Researcher: An arginine on a helix of our target, a glutaredoxin from unclassified Actinomycetota, sits among acidic and aromatic side chains of an antibody Fv.

Target sequence: MSSILFVTRAGCMLCAEARPLVETEAARRGHAFEVADIDRLDWQARWGDRVPVVLRDGVEVLSGRFTRRLIRRALR

Starting Fv: VH: QVQLQQSGTELKKPGASVKISCKATGYTVIDYFTEWIKQRPGHGLEWIGEIYLKKDYTNYNENFKGKATFTANTSSNTVYMQLSSLTSEDSAVYYCARSDPHTGIDYWGQGTLVTVSA VL: DIVMTQSQKFMSTSVGDRVSVTCKASQNIHGLLAWYQEKPGQSPKTLIYSATNRASGVPDRFTGSASGTDFTLTITNVQSEDLAEYFCQQWFKPPYTFGGGTKLEIK

Modeller: That is Arg46, salt-bridged to H:Glu35 and H:Glu50 and packed against L:Trp91. H: and L: mark the antibody's heavy and light chains, numbered sequentially; unprefixed residues are the target's. All structures and binding effects here come from computation, not measurement. Each trial is compared with the parent, the best design so far.

Researcher: H:Phe33, in CDR-H1, rests on Ala45 and Arg46. Which way does H:F33W move binding?

Modeller: Sharply downward, by prediction. No reliable pose emerges; the larger indole may not fit against this helix.

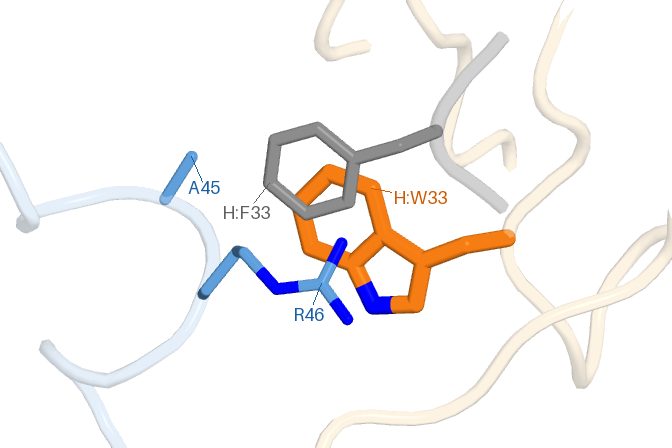
H:F33W beside Ala45 and Arg46, with the old side chain gray, the new one orange and target residues blue. Here and below, any dashes link polar atoms that lie close in one sampled model; a bond that most other predictions lack is treated as absent in the text.

Researcher: L:Tyr96, in CDR-L3, only grazes Trp43 and Arg46. True or false: L:Y96L weakens binding.

Modeller: True, as predicted, and the pose becomes uncertain. Such light contacts don't explain the loss.

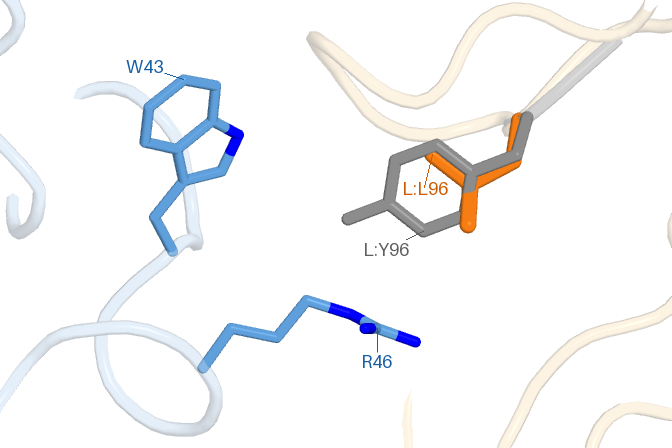
L:Y96L near Trp43 and Arg46.

Researcher: H:Thr28 has no steady target contact, while L:Leu32, in CDR-L1, packs against Trp43, Leu55 and Gly58. Is H:T28N + L:L32F likely to hurt?

Modeller: Yes, it is predicted to hurt. The complex has no dependable pose. Phenylalanine might crowd the leucine's hydrophobic patch, but neither substitution is isolated.

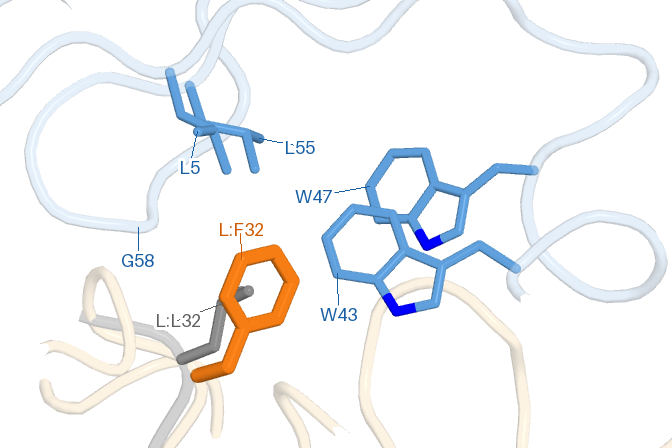
L:L32F among Leu5, Trp43, Trp47, Leu55 and Gly58.

Researcher: L:Gly31 brushes Asp57 and Gly58, and L:Tyr96 brushes Trp43 and Arg46. Does L:G31R + L:Y96V bind less well than the parent?

Modeller: No, about as well in the model, and the parent stays. The arginine lies against Asp57, and the valine and H:Glu50 meet Trp43. However, H:Pro101 loses its packing and L:His30 its backbone hydrogen bond to Gly58, so gains and losses may cancel.

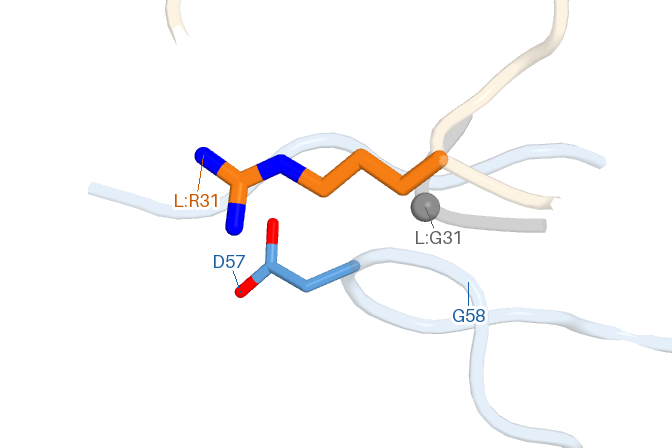
L:G31R beside Asp57 and Gly58.

Researcher: L:Thr52, in CDR-L2, makes no lasting target contact. Which direction does L:T52S take binding?

Modeller: Neither; predicted binding holds level. Serine also stays clear of the target, probably being too short to reach.

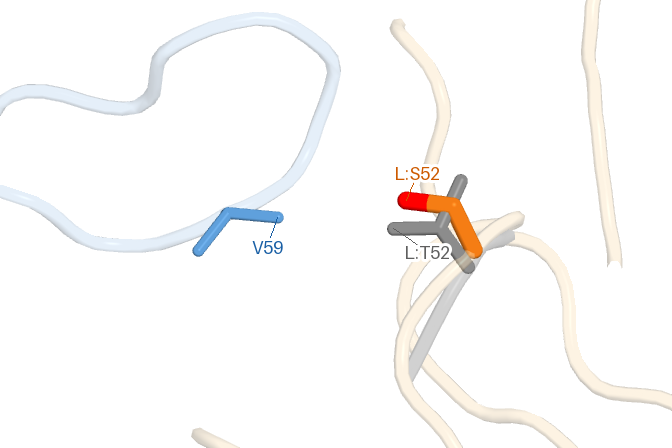
L:T52S with Val59.

Researcher: H:Gly104, in CDR-H3, also lacks a steady contact. True or false: H:G104S makes a weaker binder.

Modeller: False; computed binding barely shifts. The serine finds no partner. H:His102 settles against Arg50, as in the previous trial, without evident benefit. The starting design remains the parent.

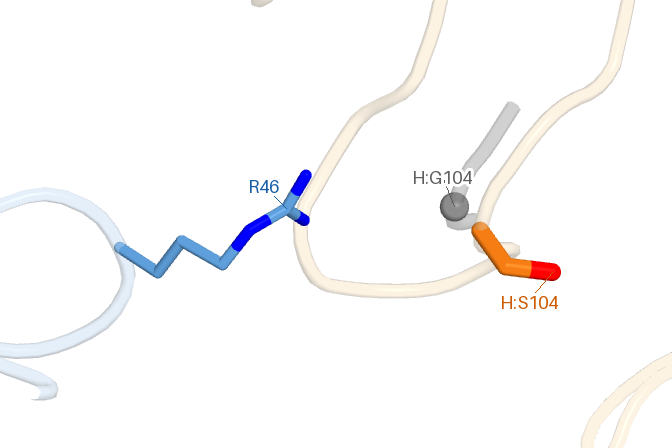
H:G104S with Arg46.

Researcher: H:His102, in the same loop, packs against Glu60. Would H:H102R harm the interaction?

Modeller: No, it is predicted to help greatly, and becomes the parent. Arginine forms a salt bridge with Glu60, which apparently outweighs the like charge of nearby Arg50. Elsewhere, L:Lys93 gains contact with Leu41, and H:Ser99 loses its hydrogen bond to Arg46.

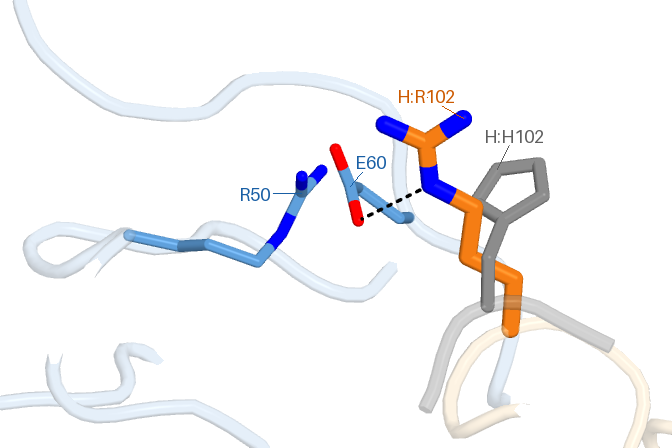
H:H102R beside Arg50 and Glu60.

Researcher: H:Arg102 now pairs with Glu60, and L:Leu32 occupies the patch by Trp43. Does H:R102W + L:L32I bind less well than the parent?

Modeller: Yes, far less well by prediction. There is no trustworthy pose. Tryptophan cannot make the salt bridge, and isoleucine branches closer to the backbone than leucine; either could contribute.

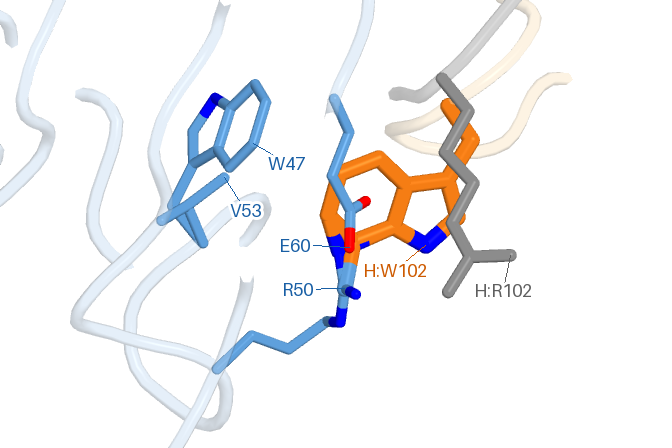
H:R102W among Trp47, Arg50, Val53 and Glu60.

Researcher: H:Asp100, in CDR-H3, makes only marginal contact with Arg46 in this parent. Which way does H:D100T go?

Modeller: Downward: predicted binding deteriorates. Yet the threonine's backbone hydrogen-bonds to Arg46, and H:Ser99 regains its bond. Those contacts don't explain the decline, though removing a negative charge near Arg46 might.

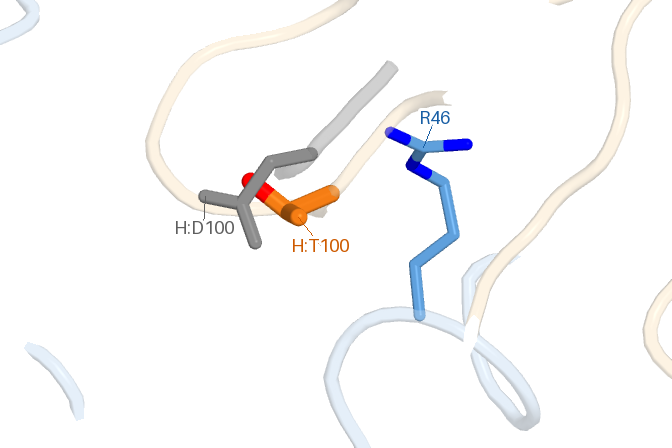
H:D100T beside Arg46.

Researcher: The parent keeps H:Asp100, at the edge of Arg46, and L:Thr52, out of contact. True or false: H:D100T + L:T52R weakens binding.

Modeller: False, predicted binding strengthens, and both substitutions carry forward. The threonine again makes its backbone bond, while the long arginine reaches acidic Asp57. Since H:D100T alone fares worse, L:T52R probably drives the gain, though it is not tried by itself.

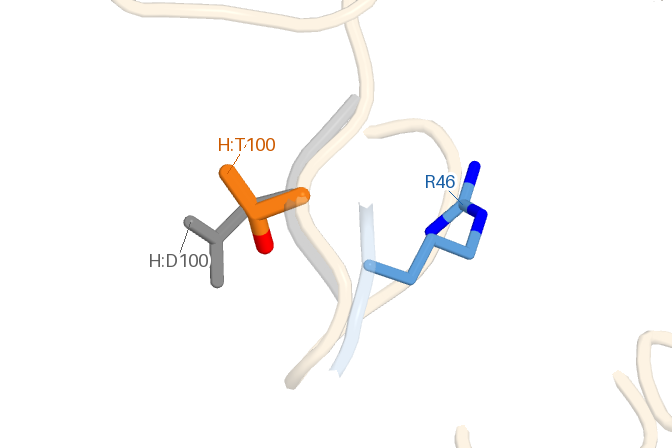
H:D100T, from the paired substitution, beside Arg46.

Researcher: H:Pro101 sits against Arg46 and Trp47, while L:Asn53, in CDR-L2, skims Val59. Is H:P101T + L:N53H likely to do damage?

Modeller: Yes, a large loss is predicted. Threonine keeps the packing and hydrogen-bonds to Arg50, and histidine meets Val59, but L:Ser50 no longer packs against Gly58. Proline's rigidity may matter, although this pair cannot separate the causes.

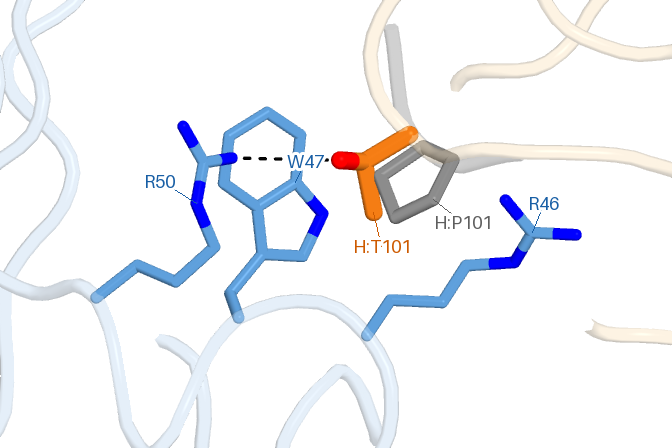
H:P101T beside Arg46, Trp47 and Arg50.

Researcher: H:Phe33 covers Ala45 and Arg46. L:Phe92, in CDR-L3, covers Leu41 and Trp43, with a backbone hydrogen bond to the latter. Does H:F33A + L:F92T bind less well?

Modeller: Yes, the model has it binding much less well. No convincing pose remains. Both substitutions remove aromatic surface, a plausible cause, but their shares are unknown.

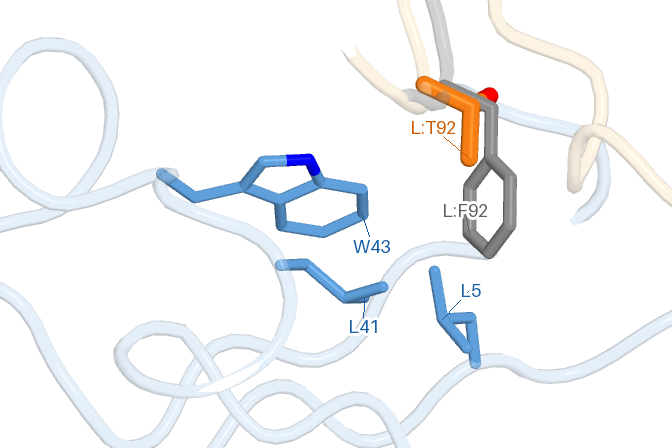
L:F92T near Leu5, Leu41 and Trp43.

Researcher: H:Pro101 still lies against Arg46 and Trp47. What direction does binding take with H:P101M?

Modeller: Steeply downward, in the prediction. Methionine touches Arg46 and Arg50 but leaves Trp47, and L:Arg52 comes away from Asp57. As with threonine, the loop loses proline's backbone constraint, which may hold CDR-H3 in its binding shape.

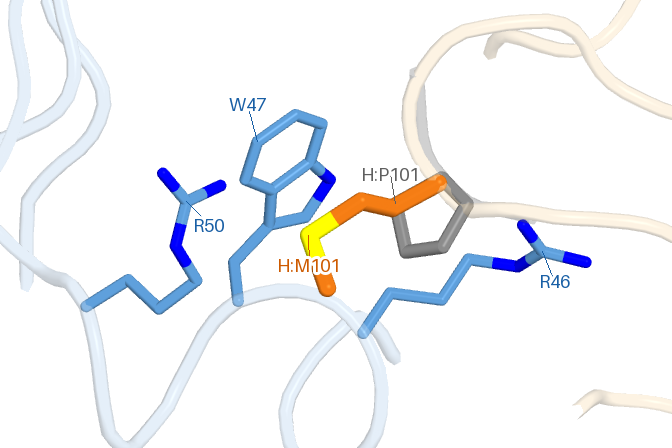
H:P101M among Arg46, Trp47 and Arg50.

Researcher: L:Lys93, in CDR-L3, leans on Leu41. True or false: L:K93L makes a weaker binder.

Modeller: True, much weaker as computed. Leucine still touches Leu41, but H:Arg102 loses packing with Glu60, and L:Ser50 with Gly58. That suggests a wider shift, which the local contact doesn't explain.

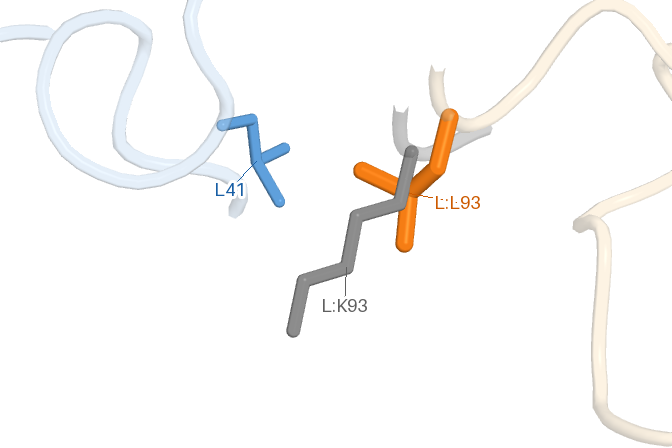
L:K93L beside Leu41.

Researcher: H:Ser99, in CDR-H3, hydrogen-bonds to Arg46 in the current parent. Should H:S99D hurt the interaction?

Modeller: Yes, that is the prediction. Aspartate makes a salt bridge to Arg46, but H:Thr100 loses its backbone bond. With H:Glu35 and H:Glu50 already there, another carboxylate may crowd like charges together.

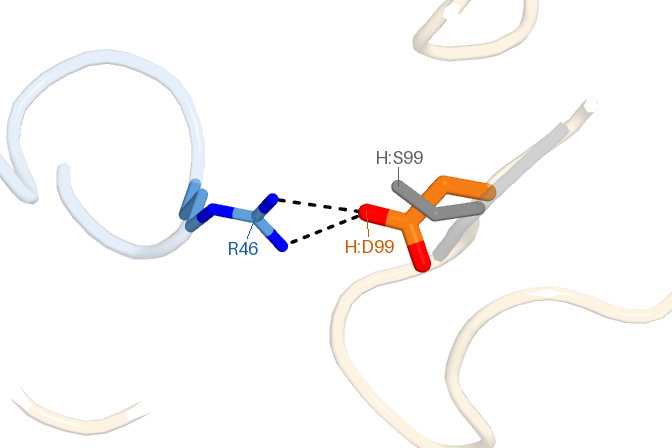
H:S99D beside Arg46.

Researcher: L:Gly31, in CDR-L1, hardly touches Asp57 and Gly58. Does L:G31F bind less well than the parent?

Modeller: No, it is predicted to bind better and carries forward. The ring packs against Ser3 and Asp57, and L:Arg52 gains a salt bridge with Asp57, although L:His30 loses its backbone bond to Gly58. Arginine also fitted here, without net gain in its paired trial, so there seems to be room for bulk, with the benefit perhaps depending on L:Arg52.

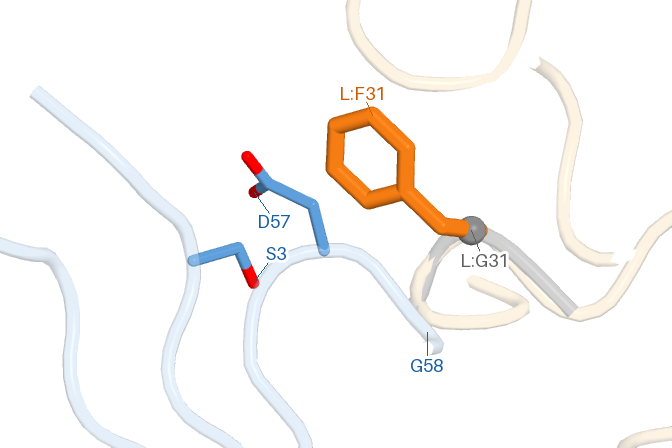
L:G31F beside Ser3, Asp57 and Gly58.

Researcher: Which design is best overall?

Modeller: The one carrying H:D100T + H:H102R + L:G31F + L:T52R. Its modelled interface is confident, and it is predicted to bind far better than the start.

Final Fv: VH: QVQLQQSGTELKKPGASVKISCKATGYTVIDYFTEWIKQRPGHGLEWIGEIYLKKDYTNYNENFKGKATFTANTSSNTVYMQLSSLTSEDSAVYYCARSTPRTGIDYWGQGTLVTVSA VL: DIVMTQSQKFMSTSVGDRVSVTCKASQNIHFLLAWYQEKPGQSPKTLIYSARNRASGVPDRFTGSASGTDFTLTITNVQSEDLAEYFCQQWFKPPYTFGGGTKLEIK

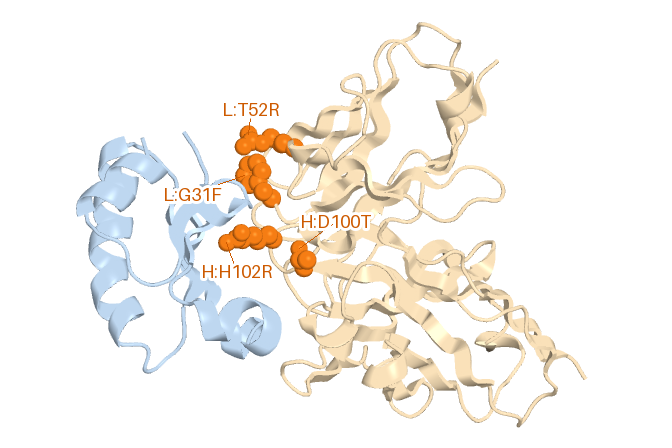
The final complex, with the target pale blue, the binder pale orange and side chains that differ from the start as orange spheres.

Researcher: What does this target want from a binder?

Modeller: The predictions favor keeping Arg46 enclosed: acids at H:Glu35 and H:Glu50, a small neutral hydrogen-bonding side chain at H:Ser99, and packing from H:Phe33, H:Pro101 and L:Trp91. The hydrophobic surface around Leu41 and Trp43 is served by L:Leu32, L:Phe92 and the long side chain of L:Lys93.

They also favor long, positive side chains facing the target's acids: H:Arg102 at Glu60, L:Arg52 at Asp57 and the original H:Lys55 at Asp49. An aromatic ring at L:Phe31 adds packing by Ser3 and Asp57.

They argue against enlarging H:Phe33, replacing H:Pro101, putting leucine at L:Lys93 or L:Tyr96, or adding an acid at H:Ser99. Changing L:Leu32 or L:Phe92 looks risky too, though that evidence comes only from paired substitutions.